Target, a bacterial LysR-family transcriptional regulator: MIRNELSELSAFATVAQERSFTRAAARLGMSQSALSHSMRGLEKRLGVQLLARTTRSVSPTAAGATLLQELAPALERIAHSVAETRNQRERPAGRIRLIVPRLVAQW

Starting binder, a nanobody: QVQLVESGGGLVQAGGSLRLSCAASGITDGIFWMAWYRQDPGKQRALVARIIIESIISYDDSVKGRFTISRDNAKNTVHLQMNSLKPEDTAVYYCNALDLLAGEPYWGQGTQVTVSS

In silico complex, binder last:
Amino acid sequence: MIRNELSELSAFATVAQERSFTRAAARLGMSQSALSHSMRGLEKRLGVQLLARTTRSVSPTAAGATLLQELAPALERIAHSVAETRNQRERPAGRIRLIVPRLVAQW
Amino acid sequence: QVQLVESGGGLVQAGGSLRLSCAASGITDGIFWMAWYRQDPGKQRALVARIIIESIISYDDSVKGRFTISRDNAKNTVHLQMNSLKPEDTAVYYCNALDLLAGEPYWGQGTQVTVSS
Repeated sequence: MIRNELSELSAFATVAQERSFTRAAARLGMSQSALSHSMRGLEKRLGVQLLARTTRSVSPTAAGATLLQELAPALERIAHSVAETRNQRERPAGRIRLIVPRLVAQW
Repeated sequence: QVQLVESGGGLVQAGGSLRLSCAASGITDGIFWMAWYRQDPGKQRALVARIIIESIISYDDSVKGRFTISRDNAKNTVHLQMNSLKPEDTAVYYCNALDLLAGEPYWGQGTQVTVSS
């Protein structure tokens, strides 16, 4: 199911940006071991290393950086679509547009 | 309570340069991607450049080789160095921060860039 892969890709993006499993795990609300296991699972399924792990550092591999660069427009579109949908839940329906046209024009 | 404040816009002759800056405050708990968008009159906002980390940067094709995005991690500031400016670069430029984990895009108020021929 695509749900688990989206979650893992978001976690990968977090690790790549933080360059630290400890900080990424804290931000994701996960244990460090669960995050590390999840990332190894993602890499195994894709057949490629996405993160280079040395004694004291984590960084994206060339493949990891390429994946993030290609995923970024898709992840941004998903995030923006979710935010727009959330705003529609808050909007009044119908006729209210006619009452305050000058306040609406700014967007 | 994320706030983005752009600066550095203005009027410049074609071939000239400008440096836009965006200071971000209130971004402490999430993963955020920083970007510059621009909006031509009568069009939707379009991506100009995005930075995730220093080694993961994207540019719109129309600005590659002329514009450079960078970020100062210590100050949560992003910059757009715009060289070899053309009249078609005239637009309102918006700073954008996306909190990827929360799915929340944040926008600055925009800064006008006008390139005269």

The site is mostly helical, spanning target residues S10 to L28 and A65 to H80, with P60 on a strand. Residues are numbered sequentially along each chain, not by an antibody scheme. Every structure and binding effect described here, however plausible, is computed rather than measured. Each candidate carries one or more swaps in the binder and is compared with the baseline, the best design so far.

The interaction made by the first candidate, G30L/I53Y/P105W, is predicted to lose strength against the baseline. Originally, G30 in CDR1 grazes target R27, I53 in CDR2 meets target Q17 and P60, and P105 in CDR3 rests on target H80 and A83. All the replacements are bulkier, so crowding is possible, but the candidate has no reliable pose.

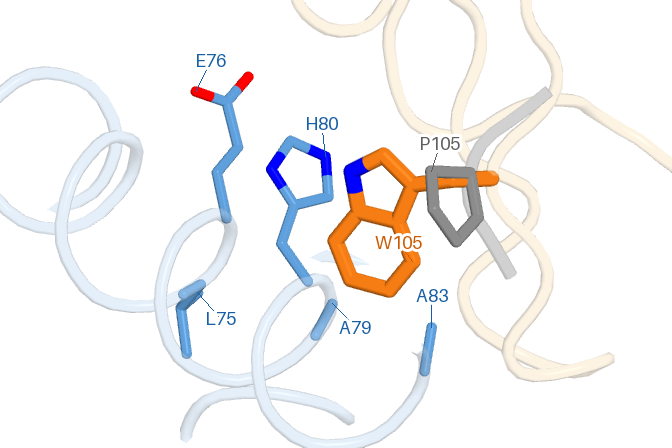
P105W laid onto the baseline pose near target H80 and A83, with the old side chain gray, the new one orange and target residues blue. Dashes in these pictures mark polar contacts in a single prediction; some don't hold up in repeat predictions, and the text doesn't count them.

D29Y/I52T/E104V is likely to be detrimental to binding. D29 makes a backbone hydrogen bond to target R27, I52 lies loosely near target L68 and A72, and E104 forms a salt bridge with target R86. Valine cannot keep that bridge, although the uncertain pose leaves the cause open.

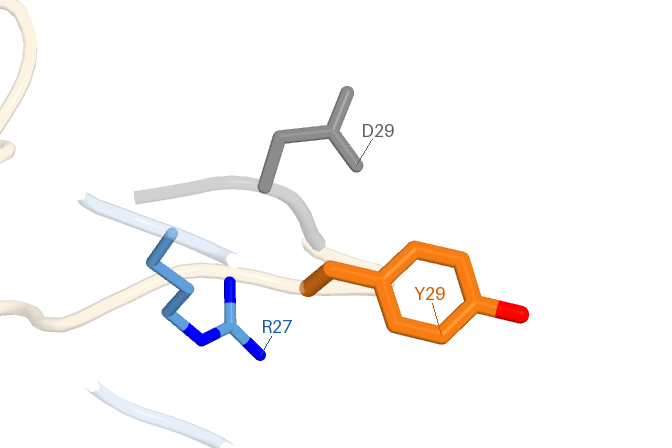
D29Y laid onto the baseline pose beside target R27.

For F32L/L101R, the predicted effect on binding is unfavorable. F32 makes a backbone hydrogen bond to target Q17, and L101 lies against target R27 and L28. An arginine there might be repelled by R27, but no dependable pose confirms this.

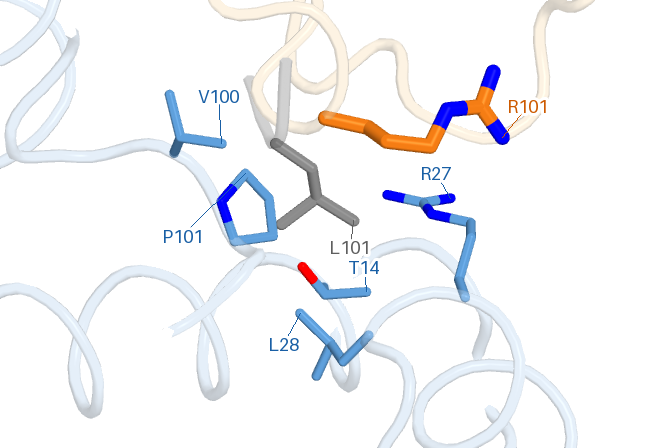
L101R near target T14, R27 and L28.

The E54D/S58T/L101R/G103I candidate binds less strongly in the model, again without a trustworthy pose. E54 has no stable contact, S58 only skims target Q69, and G103 skims target A79, A83 and R86. The recurrence of L101R makes it a suspect, though it is never tested alone.

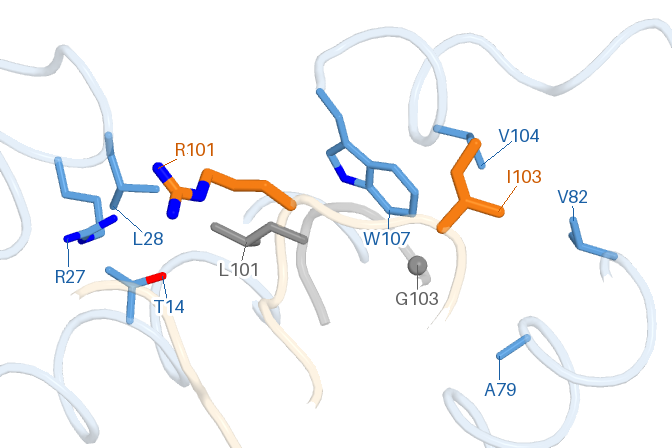
G103I and L101R, with target R27, L28, A79 and V82.

I52K/L98F/G103S is likely to be highly detrimental to binding. L98 originally contacts target E76 and A79, while I52K may bring a charge toward the nonpolar target L68 and A72. The new arrangement is too uncertain to apportion the loss.

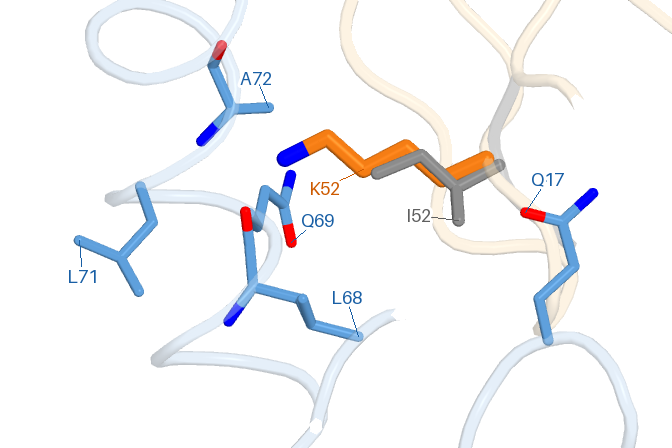
I52K laid onto the baseline pose near target Q17, L68 and A72.

For T28G/R50N/N96L/E104D, the computed verdict is unfavorable, and the pose is unresolved. T28 has no lasting contact and N96 only brushes target H80. However, R50N removes the charge that pairs with target E76, and E104D shortens the side chain reaching target R86, so weaker electrostatics may contribute.

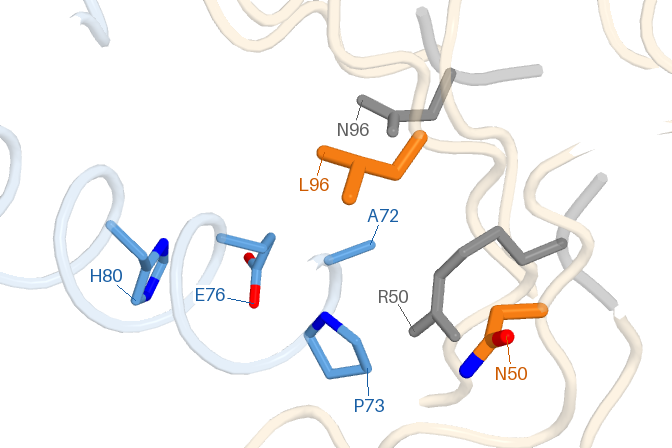
R50N and N96L, with target A72, E76 and H80.

The interaction made by G30N/P105L gains predicted strength, and this candidate becomes the baseline. Where glycine only grazed target R27, N30 lies against it and hydrogen-bonds to it, adding a backbone hydrogen bond to target Q17. L105 keeps target H80 but leaves A83. The pose shifts, bringing binder F32 against target A13 and Q17 and costing D29 its bond to R27. The polar amide plausibly suits its polar neighbors, though the two swaps share the credit.

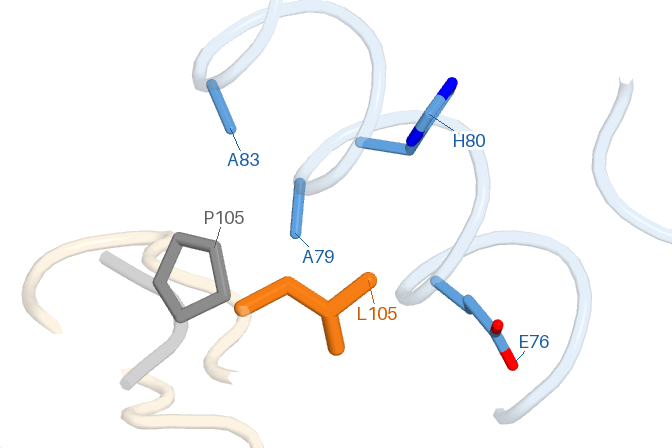
P105L near target A79, H80 and A83.

N30F is likely to be strongly detrimental to binding. The ring contacts target A13, T14 and Q17, but the hydrogen bonds of N30 disappear. As the pose moves, binder I31 and I57 also lose backbone bonds to target Q17 and Q69, respectively. Nonpolar contact appears to be a poor exchange for this network.

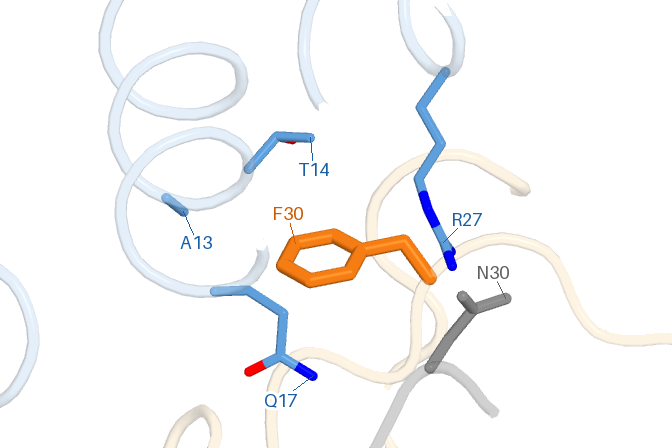
N30F among target A13, T14, Q17 and R27.

For I53L/L101A/G103I, the predicted effect is favorable, and all three swaps are carried forward. L53 keeps the contacts of isoleucine with target A16 and Q17, while the smaller A101 largely withdraws from target R27. I103 covers target I78 and A79, a nonpolar patch that glycine scarcely reached. This may outweigh the salt bridge lost between binder E54 and target R19, but the pose shifts and no swap is isolated.

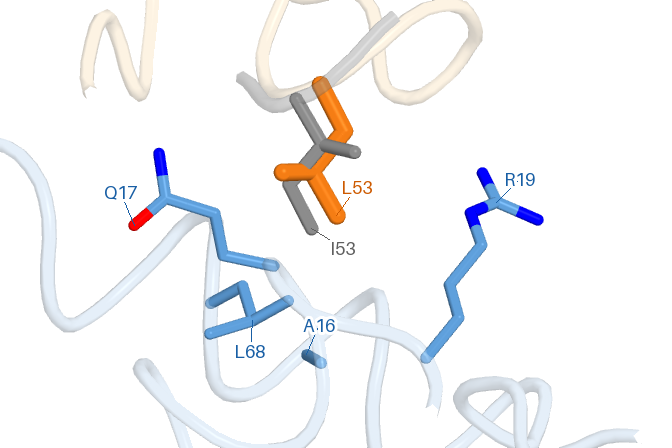
I53L beside target A16 and Q17.

The D29K/I52S/L53G/I103L candidate loses much of the baseline's predicted strength and cannot be placed with confidence. D29 is marginal and leucine keeps position 103 nonpolar. By contrast, I52S and L53G strip away side chains that meet target L68 and Q69, and A16 and Q17, respectively, which may explain the loss.

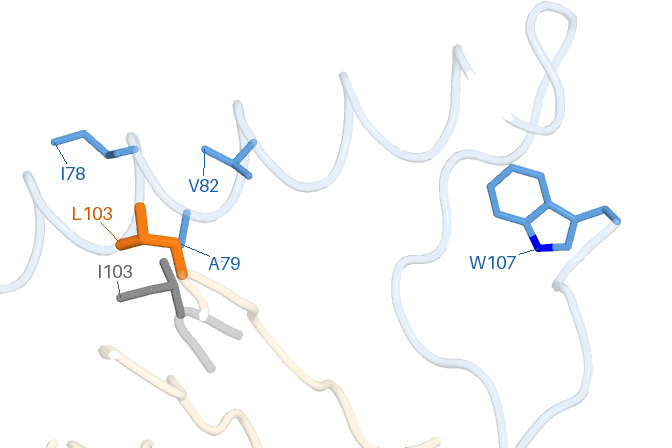
I103L near target I78, A79 and V82.

D29E is likely to be neutral for binding and is not retained. Both acids only brush target Q17, so the extra length appears to find no partner.

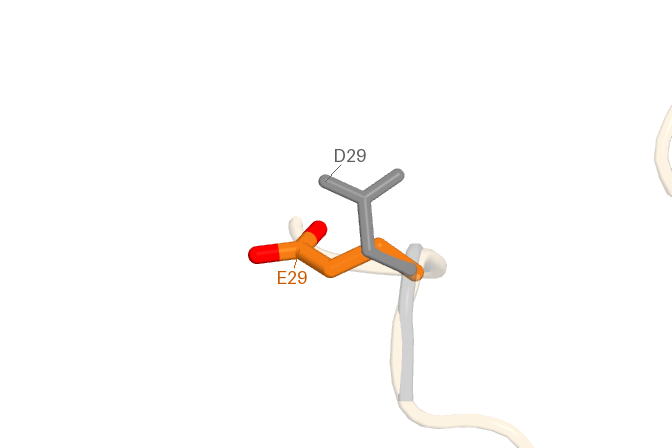
D29E, with no target residue close enough to be drawn.

For L98F, the computed effect is favorable, and the baseline adopts it. Leucine contacts target L75, whereas the larger ring also reaches A79, plausibly covering this nonpolar helix face better. Binder F32 gains target L68, and E54 recovers its salt bridge with target R19. This swap also appeared in I52K/L98F/G103S, whose loss may therefore reflect its companions or the earlier pose.

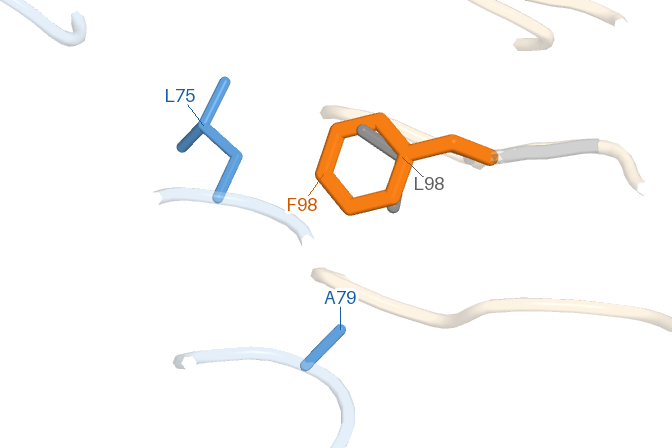
L98F beside target L75 and A79.

The interaction made by D29R/I31W/I57T/L100S gains predicted strength, making it the new baseline. L100 simply lay against target A13 and T14, whereas the small hydroxyl-bearing S100 keeps A13 and hydrogen-bonds with target T14, Q17 and the backbone of S10 and T14. Binder N30 trades its bond to target R27 for one to E18. The other swaps look less helpful: W31 and T57 lose backbone bonds to target Q17 and Q69, respectively, and R29 sits near the like charge of target R27. Serine is thus the likeliest contributor, although it is not tested alone.

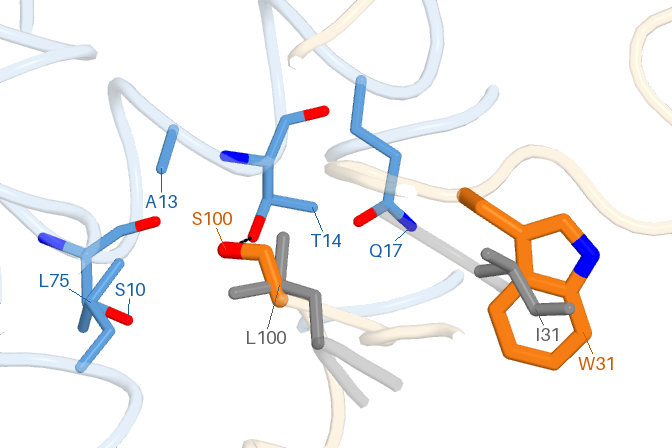
L100S and I31W, with target S10, A13, T14 and Q17.

F32I is likely to be severely detrimental to binding. Phenylalanine bridges both parts of the site, touching target A13, Q17, L68 and A72. Isoleucine keeps L68 and the contacts with Q17 and gains A16, but loses A13 and A72, suggesting that a branched side chain cannot cover the same surface as the flat ring.

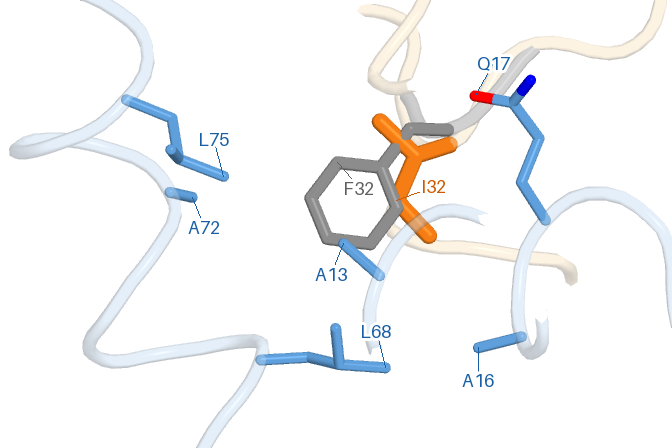
F32I among target A13, A16, Q17, L68 and A72.

For N30H/R50Y/F98E, the prediction is strongly unfavorable, with no credible pose. The swaps alter the residue bonded to target Q17 and E18, remove the salt bridge to target E76, and replace the ring on target L75 with an acid. Any of these could be costly.

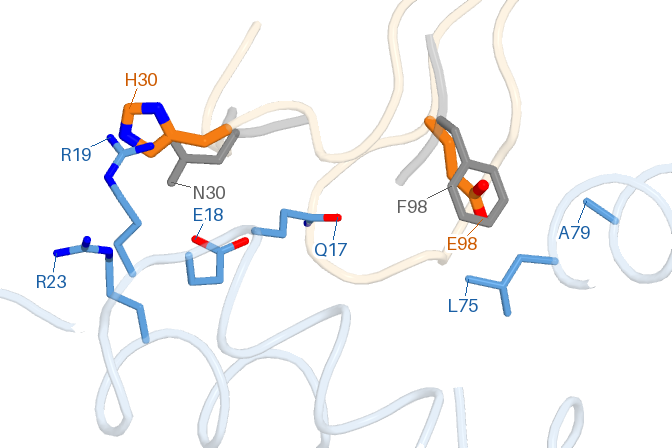
N30H and F98E laid onto the baseline pose, with target Q17, E18, L75 and A79.

The F32H candidate loses predicted strength against the baseline. The more polar ring keeps target Q17 but leaves A13, L68 and A72, and in the shifted pose binder N30 loses its bonds to target Q17 and E18. A ring alone thus seems insufficient, although the contacts do not clearly explain why histidine costs less than isoleucine.

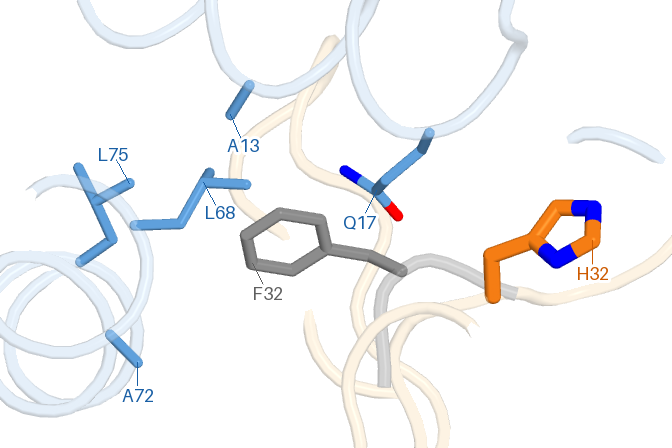
F32H among target A13, Q17, L68 and A72.

The best design overall carries D29R/G30N/I31W/I53L/I57T/L98F/L100S/L101A/G103I/P105L. It has a confidently modelled interface and is predicted to bind far better than the starting nanobody.

Final sequence: QVQLVESGGGLVQAGGSLRLSCAASGITRNWFWMAWYRQDPGKQRALVARIILESITSYDDSVKGRFTISRDNAKNTVHLQMNSLKPEDTAVYYCNAFDSAAIELYWGQGTQVTVSS

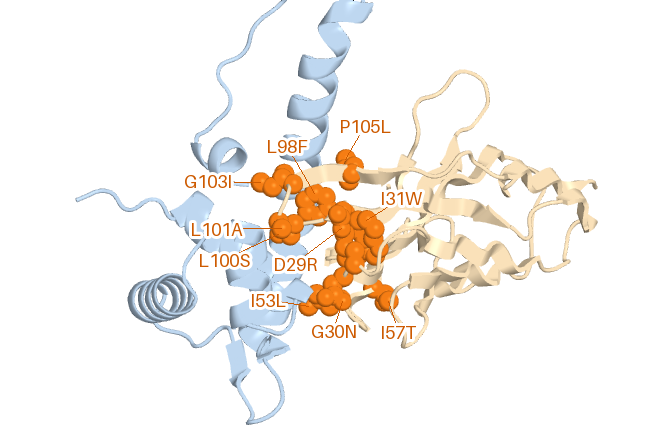
The final complex, with the target pale blue, the binder pale orange and side chains that differ from the start as orange spheres.

For this target, the predictions favor a polar network beside a nonpolar surface. Single swaps give the firmest support, pointing to asparagine at binder position 30 near target Q17 and E18, phenylalanine at 32 across target A13, L68 and A72, and phenylalanine at 98 on target L75. Combined swaps suggest a small hydrogen-bonding residue at 100 near target T14, aliphatic side chains at 52, 53 and 103, and retention of R50 opposite target E76. Position 29 accepts either acid. The predictions disfavor phenylalanine at 30 and isoleucine or histidine at 32, and, less certainly, arginine at 101 and polar residues at 52.